Target, a DUF1292 domain-containing protein: MTVSIMDAAMTYTKEDGYVGKVQFSVEGHAHEYEITLHSKRGTDWGYGLFFLNESGKEEQLEQVEDELEENDELFDQLVQAAKDKLAP

Starting antibody Fv, numbered sequentially along each chain: VH: EVQLVESGGGLVQPGGSLRLSCAASGFRFNRYNMNWVRQAPGKGLEWVGEITYKAIGYTTHYAESVKGRFTISRDDSKNSLYLQMNSLKTEDTAVYYCARVKVFYFENYYYYYHVDPWGQGTTVTVSS VL: DIVMTQTPLSLSVTPGQPASISCKSSQSLLSSIGYNFLNWVLQKPGQSPQRLIYEASRRSSGVPDRFSGSGSGTDFTLKISRVEAEDVGVYYCMQTLSPLTFGQGTKLEIK

The two are predicted to dock like this:
């Protein structure tokens, strides 16, 4: 699965932990995605996956969810893209 | 395509019972919370209750106006949501919608991202 | 329960003119993660509700850019820059921070 990152952001506060957003496209998919990333300590990450703007094919969204669950390199790539935007 | 289709509405006398169904298709039903929302004739939208998905524990929550009388359940193997309505009152007369809710749940993070789609509705009339 | 209060409850608008709807919540909808859990929903005549705006200002798929949402915390506004005939219906604000609650609705009609 070939992913192109379009935008990324992350914030940190003591109360909320890390909160990240990454907007990305997937080669061959009809519509773009936004992943929201959350971690208290920056070590264990949860995510939510959504279509960025227009609702696309639910089957394609499910394929991305499966890839994120099975492909640690892809997930870590998205986490790192958001971390790279964290202000010092 | 993502669809929700309600059924089971009809005419019932006060004190009666009805069971509504919501058939889901086109998405992974077991990964979403589900909600019931109703609309009395000529009135606005009123939340009825919710059921969470498996990872959150299939917990249910109800509006005070229906607590103890209505029961929400789901069967993930059939992609179906149910509303069992007992001890019906004339005030329960409404169009009943099911709605899909995308949630985020991880550690202490819990919030609703999207409430879409909505079904077409099924009409319940409670009258003598 | 979070109480949602809409004003006005009805609007009659000449086609091509702007419209504005206010929604106020009884407590802040700005979450600790910086999101406003405020949605705008449109119910066209004879149809089921459909989402227009989520996170206070983000348009749903297929929603024209003449619709815009703004506000934060407790005060929110939906604006239609140029009302068209297809925009008639009832507009609800809806909060998603706790069990769903809705404003009373604003009925939009064409003069």
């Amino acid at each position: 699965m070939t992913v192109s990152i379009m935008d990324a952001a992350m914030t940190y506060t003591k109360e909320d932990g890390y909160v990240g957003k990454v907007q990305f496209s997937v080669e061959g998919h009809a519509h773009e995605y936004e992943i929201t990333l959350h971690s208290k300590r920056g070590t264990d990450w949860g995510y939510g996956l959504f279509f960025l703007n227009e609702s696309g094919k639910e089957e394609q969204l499910e394929q991305v969810e499966d890839e994120l669950e099975e492909n640690d390199e892809l997930f870590d790539q998205l986490v790192q893209a958001a971390k790279d935007k964290l202000a010092p | 395509e993502v669809q929700l289709v309600e059924s089971g509405g009809g005419l019932v006398q006060p004190g009666g019972s009805l069971r509504l169904s919501c058939a889901a298709s086109g998405f992974r039903f077991n990964r979403y919370n589900m909600n019931w929302v109703r609309q009395a004739p000529g009135k606005g939208l009123e939340w009825v209750g919710e059921i969470t998905y498996k990872a959150i524990g299939y917990t249910t929550h109800y509006a005070e106006s229906v607590k103890g009388r209505f029961t929400i359940s789901r069967d993930d193997s059939k992609n179906s949501l149910y509303l069992q309505m007992n001890s019906l009152k004339t005030e329960d007369t409404a169009v009943y919608y099911c709605a899909r809710v995308k949630v985020f749940y991880f550690e202490n993070y819990y919030y609703y991202y999207h409430v879409d789609p909505w079904g077409q509705g099924t009409t319940v009339t409670v009258s003598s | 329960d979070i109480v949602m209060t809409q004003t006005p409850l009805s609007l009659s608008v000449t086609p091509g003119q702007p419209a504005s709807i206010s929604c106020k919540s009884s407590q802040s909808l700005l979450s600790s993660i910086g999101y406003n859990f405020l949605n705008w929903v449109l119910q066209k005549p004879g149809q089921s509700p459909q989402r227009l705006i989520y996170e206070a200002s983000r348009r749903s798929s297929g929603v024209p850019d003449r619709f815009s949402g703004s506000g934060s915390g407790t005060d929110f506004t939906l604006k239609i820059s140029r009302v068209e005939a297809e925009d008639v219906g009832v507009y609800y604000c809806m909060q998603t921070l706790s069990p769903l609650t809705f404003g009373q609705g604003t009925k939009l009609e064409i003069k």

All structures and binding effects here are model predictions, and experiments might show something different.

## Design 1

If heavy-chain R31S, F106D and Y111G are applied to the starting Fv, the first reference, predicted binding drops sharply. In the reference, R31 forms a salt bridge with target E65, F106 lies against target D44, W45 and G46, and Y111 grazes target T36. The variant cannot be placed reliably, so its contacts are unknown. Removing a salt bridge while putting an acid beside target D44 is a plausible cause.

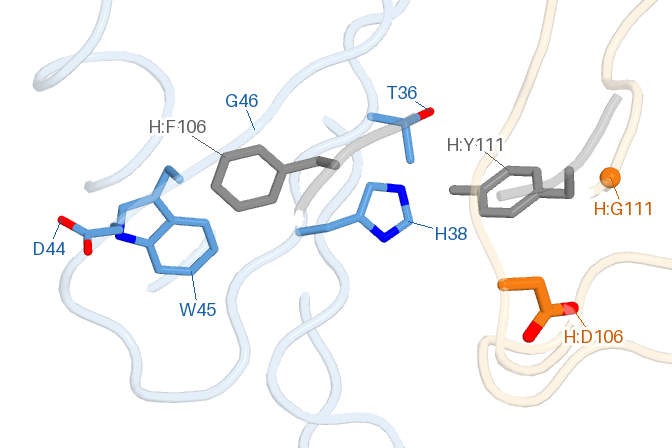
Heavy-chain F106D and Y111G are laid onto the reference pose near target T36, H38 and D44 to G46, with old side chains gray, new ones orange and target residues blue. Throughout, dashed lines are the polar contacts of just the one model drawn; the text follows the consensus of the predictions, so the two can differ.

## Design 2

Modelling heavy-chain R28K, F106G and Y111W suggests poorer binding. R28 pairs with target E62 and D66, whereas lysine holds only D66. Neither G106 nor W111 makes a lasting contact, and heavy-chain H114 leaves target F50, although light-chain I33 gains target H38. The lost ring at 106 and the narrower reach of lysine may both contribute.

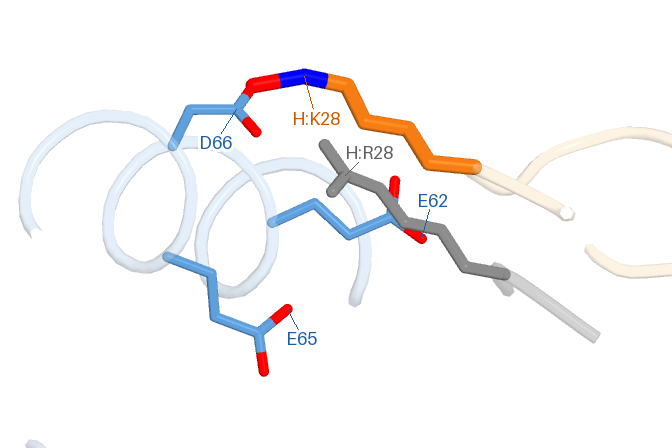
Heavy-chain R28K is shown with target E62, E65 and D66.

## Design 3

The variant with heavy-chain G26R, F106K and Y109L is predicted to engage the target far less strongly than the reference. G26 only brushes target E58, but F106 covers target D44 to G46 and Y109 rests on target H38. No dependable pose emerges for the variant. Although the site is acidic, two added positive charges apparently cannot make up for two lost aromatic rings.

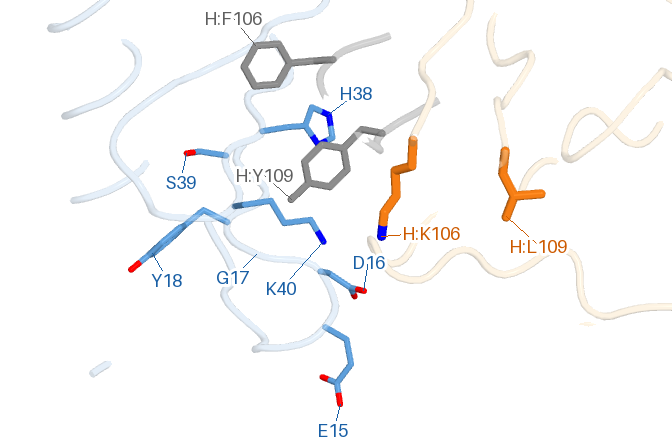
Heavy-chain F106K and Y109L are laid onto the reference pose near target D16, H38 and K40.

## Design 4

For heavy-chain F106N and Y113V, the prediction is reduced binding. N106 trades the ring's packing for a hydrogen bond and contact with target H38. Y113 hydrogen-bonds to target T36 and lies against T36 and F50, while the shorter valine holds neither. Heavy-chain Y112 takes up contact with target F50, and light-chain Y35 loses target K21. The loss at 113 may outweigh the new bond, but the changes are not separated.

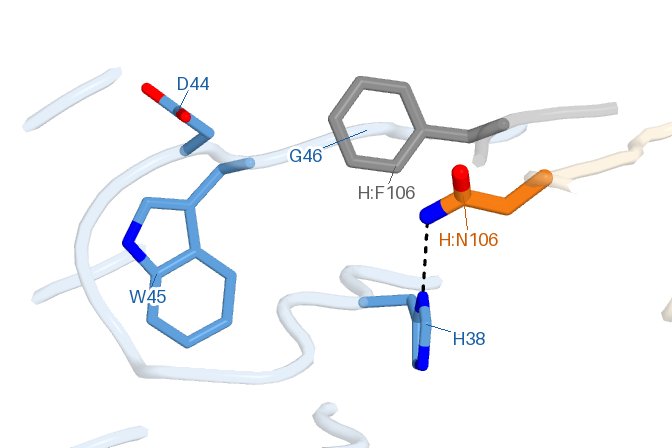
Heavy-chain F106N is shown with target H38, D44, W45 and G46.

## Design 5

With heavy-chain F104N and Y111T, binding is expected to go down. F104 spreads over target H38, G46, Y47 and G48, whereas asparagine offers only a hydrogen bond to target T36. The change at 111 removes a marginal touch on that same threonine. Glycines leave a strand's backbone open to a flat ring, so losing F104 is the likelier cause.

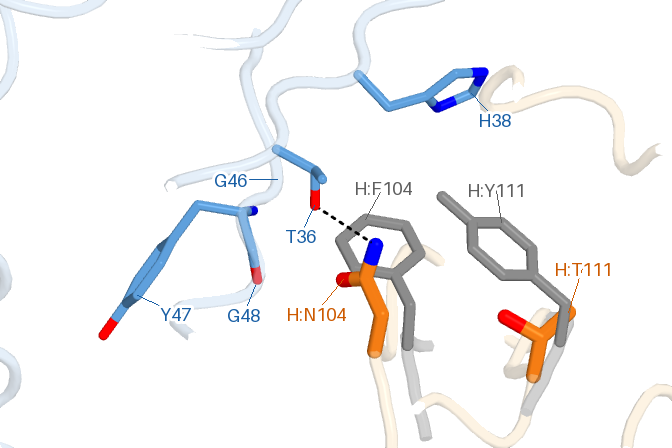
Heavy-chain F104N and Y111T are shown with target T36, H38 and G46 to G48.

## Design 6

Modelling heavy-chain F106N and H114R suggests much better binding, and both are carried into the new reference. In place of the ring's packing on target D44 to G46, N106 hydrogen-bonds to the backbone of target H38 and D44 and to the H38 side chain, while still touching D44. R114 exchanges histidine's contact with target F50 for a salt bridge to target E65.

The pose shifts. Heavy-chain R28 and R31 gain salt bridges to target E70, while heavy-chain V2 and R100 leave target E58, with R100 now pairing with target E62. F106N also appears in design 4, without the backbone bonds, so R114 may favor a position in which the amide can form them. Keeping heavy-chain Y113 could matter too.

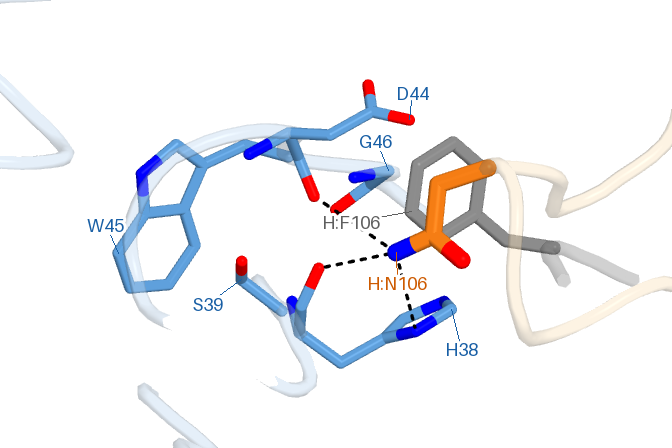
Heavy-chain F106N is shown with target H38, S39 and D44 to G46.

## Design 7

The variant with heavy-chain Y109F and R114H and light-chain R58K is predicted to bind far less strongly than the reference. Without its hydroxyl, F109 touches target D16 but cannot bond to its backbone. H114 gives up target E65 and returns to F50, and the bond from light-chain position 58 moves from the backbone of target F51 to that of L52. The pose shifts, and heavy-chain R28 and R31 lose target E70. This fits a positioning role for R114 without isolating it.

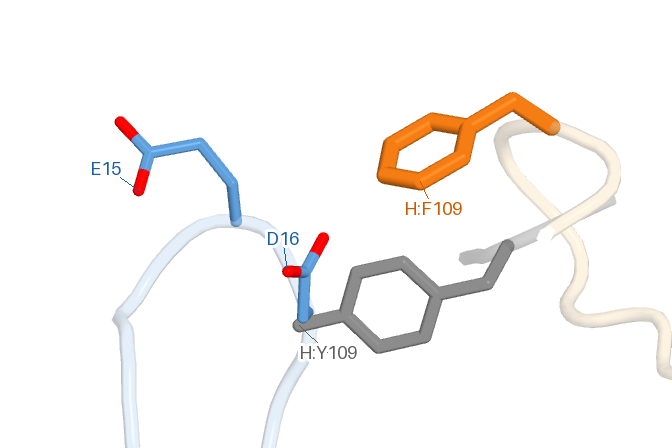
Heavy-chain Y109F is shown near target E15 and D16, with the reference binder laid onto the new pose.

## Design 8

For heavy-chain V103F and light-chain R58Y, the prediction is greatly reduced binding. V103 hardly reaches target Y47, while phenylalanine meets target H38. Y58 bonds to and rests on target S55, replacing arginine's bond to the target F51 backbone. These contacts belong to a different pose, suggesting that one or both rings fit the reference arrangement poorly.

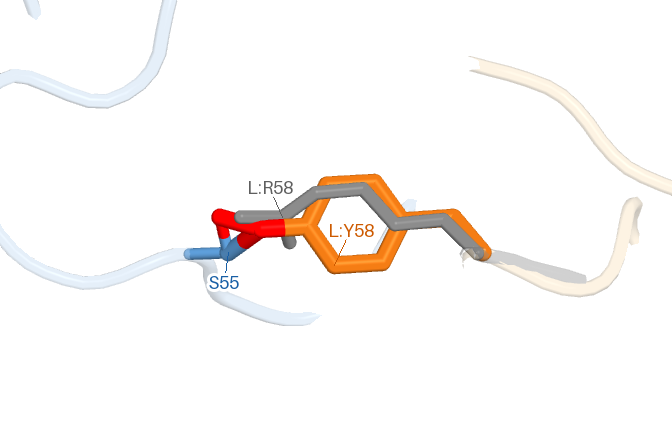
Light-chain R58Y is shown near target S55, with the reference binder laid onto the new pose.

## Design 9

If heavy-chain R100H and N106T and light-chain R59K are applied, computed binding falls steeply. H100 loses the salt bridge to target E62, and T106 touches target H38 without any of asparagine's hydrogen bonds. Next to it, heavy-chain E107 loses a backbone hydrogen bond with target D44, and heavy-chain N108 leaves target K40. K59 keeps the backbone bond with target S55, so the heavy-chain changes are the more likely cause.

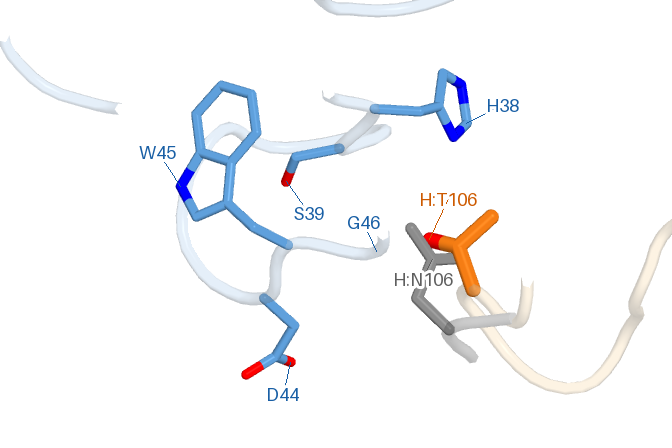
Heavy-chain N106T is shown with target H38, S39 and D44 to G46.

## Design 10

Modelling heavy-chain N106K and light-chain Y54K suggests much poorer binding. K106 finds no stable partner in place of the bonds to target H38 and D44. Y54, a framework residue, lies on target F50 and bonds to S55, while its replacement only skims target E58. The shifted pose pairs light-chain R51 with target E62 but separates heavy-chain R28 from target D66 and E70. Extra positive charge again seems a poor substitute for specific contacts.

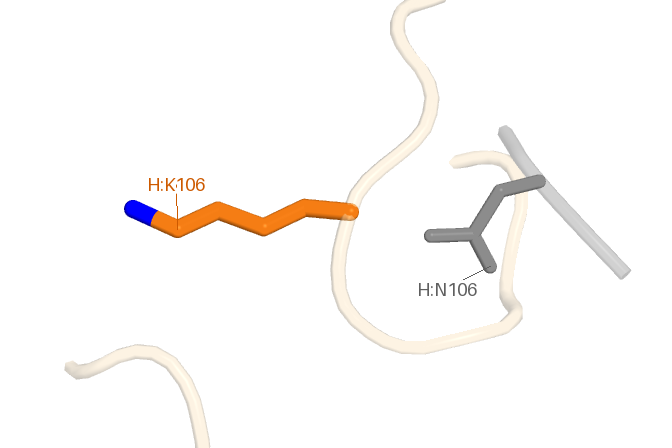
Heavy-chain N106K is shown with the reference binder laid onto the new pose and no target residue close enough to draw.

## Design 11

The heavy-chain N106L and Y113N variant is expected to engage the target far more weakly than the reference. Leucine touches target H38, D44 and W45, but its side chain cannot hydrogen-bond. N113 loses tyrosine's packing on target G48 and F50 and its bond to E65. Heavy-chain F104, E107 and N108 also lose contacts. Leucine resembles asparagine in shape, which hints that polarity matters at 106, though the loss at 113 may contribute.

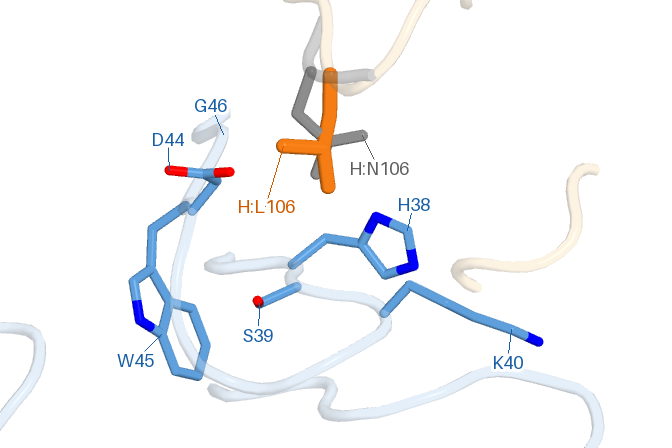
Heavy-chain N106L is shown with target H38 to K40 and D44 to G46.

## Design 12

For heavy-chain N106F and Y109F, the prediction is weaker binding. The restored F106 lies on target W45 and G46 instead of bonding to H38 and D44. F109 loses target D16 and H38 and merely brushes K40. Heavy-chain E107 and N108 lose the same contacts as in designs 9 and 11, suggesting that N106 helps hold its neighbors against the target.

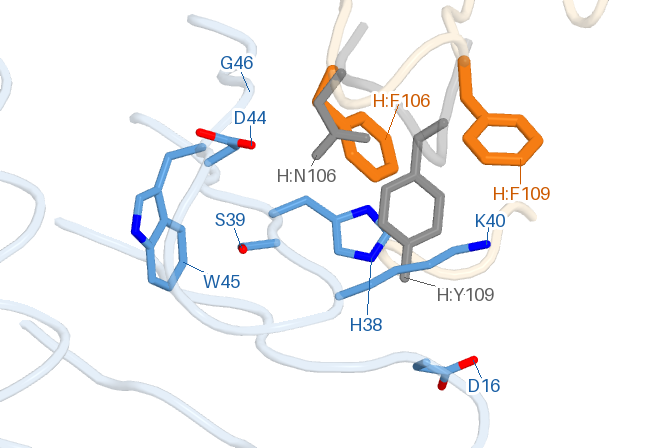
Heavy-chain N106F and Y109F are shown with target D16, H38 to K40 and D44 to G46.

## Design 13

With heavy-chain R31K and F104Y and light-chain S60A, predicted binding goes down. R31 bridges target E69 and E70, whereas lysine scarcely reaches E69. Y104 keeps target Y47 and G48 and bonds to E65 but leaves H38. Light-chain position 60 stays marginal to target S55, and light-chain Y54 loses target F50. As in design 2, arginine's broad charged head seems better suited than lysine to spanning two acids.

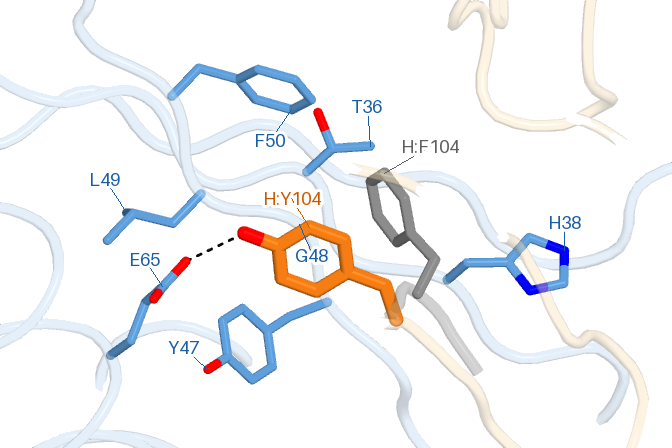
Heavy-chain F104Y is shown with target H38, Y47, G48, F50 and E65.

## Design 14

Modelling heavy-chain K102H with light-chain I33S and R58Q points to much poorer binding. K102 lies along target E65 and pairs with E69, while the shorter, mostly neutral histidine only grazes E65. S33 loses isoleucine's packing on target T36 and H38. Q58 replaces the bond to the target F51 backbone with faint contact at S55 and G56. The binder adopts a different pose, plausibly because three separate footholds weaken together.

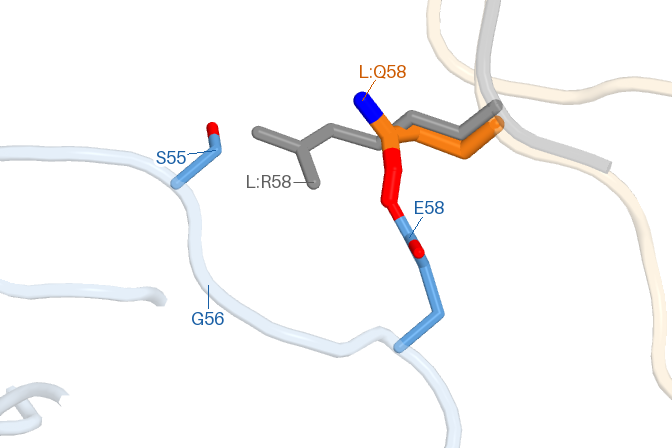
Light-chain R58Q is shown near target S55, G56 and E58, with the reference binder laid onto the new pose.

## Design 15

The variant with heavy-chain K102F and Y113H and light-chain S61G is predicted to bind far less strongly than the reference. F102 still touches target E65 but cannot form the salt bridge with E69. H113 keeps target F50 and loses G48 and E65. S61's bond to the target G56 backbone gives way to a backbone bond between glycine and target E62. As the pose shifts, heavy-chain Y32 reaches target E69, but heavy-chain R28 loses target D66 and E70. Poorer charge pairing along this helix is a likely explanation.

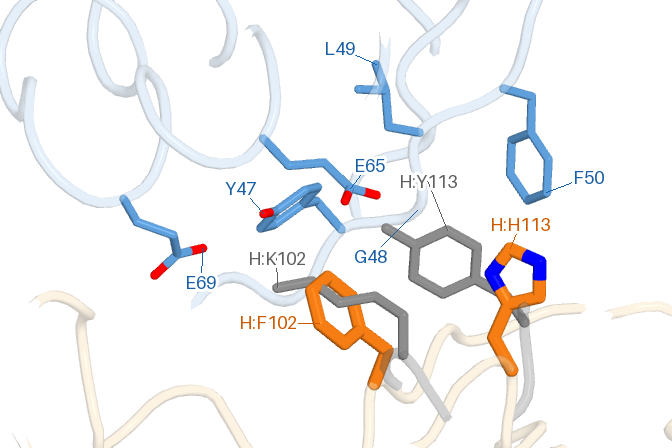
Heavy-chain Y113H and K102F are shown with target Y47 to F50, E65 and E69.

## Design 16

For heavy-chain F104Y and N108D, the prediction is reduced binding. Y104 keeps the packing on target H38, Y47 and G48, adding G46 and a bond to H38. D108 stays against target K40 and gains a salt bridge with R41, and heavy-chain Y109 gains a bond to target H38. These contacts do not explain the decline.

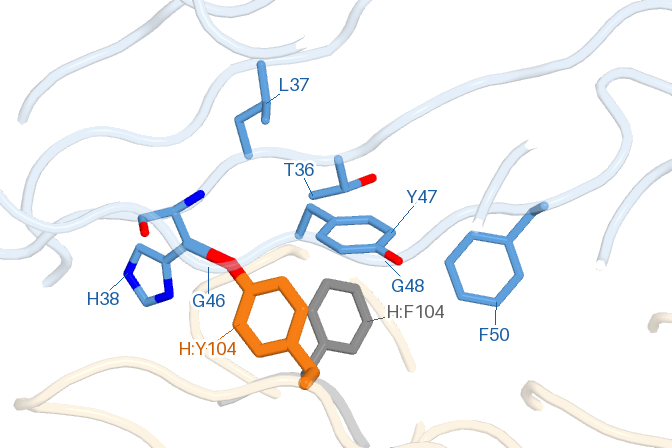
Heavy-chain F104Y is shown with target T36, H38, G46 to G48 and F50.

## Design 17

If heavy-chain Y113V and light-chain S32I and G34R are applied, predicted binding goes up, and all three are carried forward. Where glycine has no lasting contact, R34 forms a salt bridge with target D16 and lies against V19. I32 keeps serine's contact with target D16 and extends to H38. V113 retains target F50 but gives up G48 and E65.

Heavy-chain K102 gains a bond to target Y47, while heavy-chain R31 loses target E69, heavy-chain F104 loses target G48 and light-chain I33 loses target H38. The new light-chain contacts probably supply the gain. Y113V, also part of the weaker design 4, may simply be tolerated here.

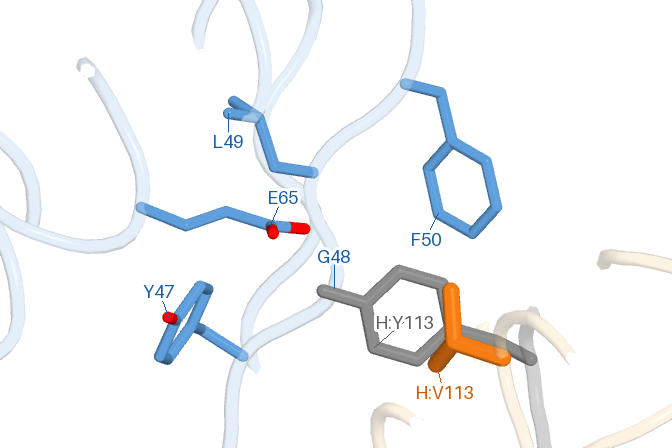
Heavy-chain Y113V is shown with target Y47 to F50 and E65.

## What the predictions favor

Design 17 is the best overall, with a confidently modelled interface and far better predicted binding than the start. It carries heavy-chain F106N, Y113V and H114R and light-chain S32I and G34R.

Final sequence: VH: EVQLVESGGGLVQPGGSLRLSCAASGFRFNRYNMNWVRQAPGKGLEWVGEITYKAIGYTTHYAESVKGRFTISRDDSKNSLYLQMNSLKTEDTAVYYCARVKVFYNENYYYYVRVDPWGQGTTVTVSS VL: DIVMTQTPLSLSVTPGQPASISCKSSQSLLSIIRYNFLNWVLQKPGQSPQRLIYEASRRSSGVPDRFSGSGSGTDFTLKISRVEAEDVGVYYCMQTLSPLTFGQGTKLEIK

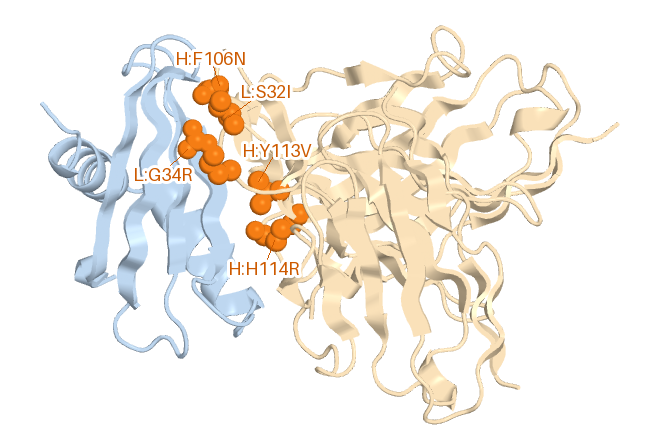
The whole final complex is shown with the target pale blue, the binder pale orange and side chains that differ from the start as orange spheres.

Every design combines changes, so preferences at single positions are inferences. Along the target's acidic helix, from E62 to E70, the predictions favor long basic side chains: arginine at heavy-chain 28, 31, 100 and 114 and lysine at 102. Light-chain R34 meets target D16 in the same way.

Across the target's strands, they favor phenylalanine at heavy-chain 104, tyrosine at heavy-chain 109 and isoleucine at light-chain 32 and 33. Heavy-chain 113 can be tyrosine or, where it still reaches target F50, valine. In the final pose, the preferred hydrogen bonds come from heavy-chain N106 to target H38, light-chain R58 to the target backbone around F51, and light-chain Y54 to target S55.

The predictions disfavor shortening or neutralizing the paired basic residues, adding lysines at the expense of existing contacts, putting polar groups at heavy-chain 104, and replacing heavy-chain N106 or light-chain R58 once their backbone bonds are in place. A new local contact seems worth little if the pose shifts and the arginines come away from the acidic helix.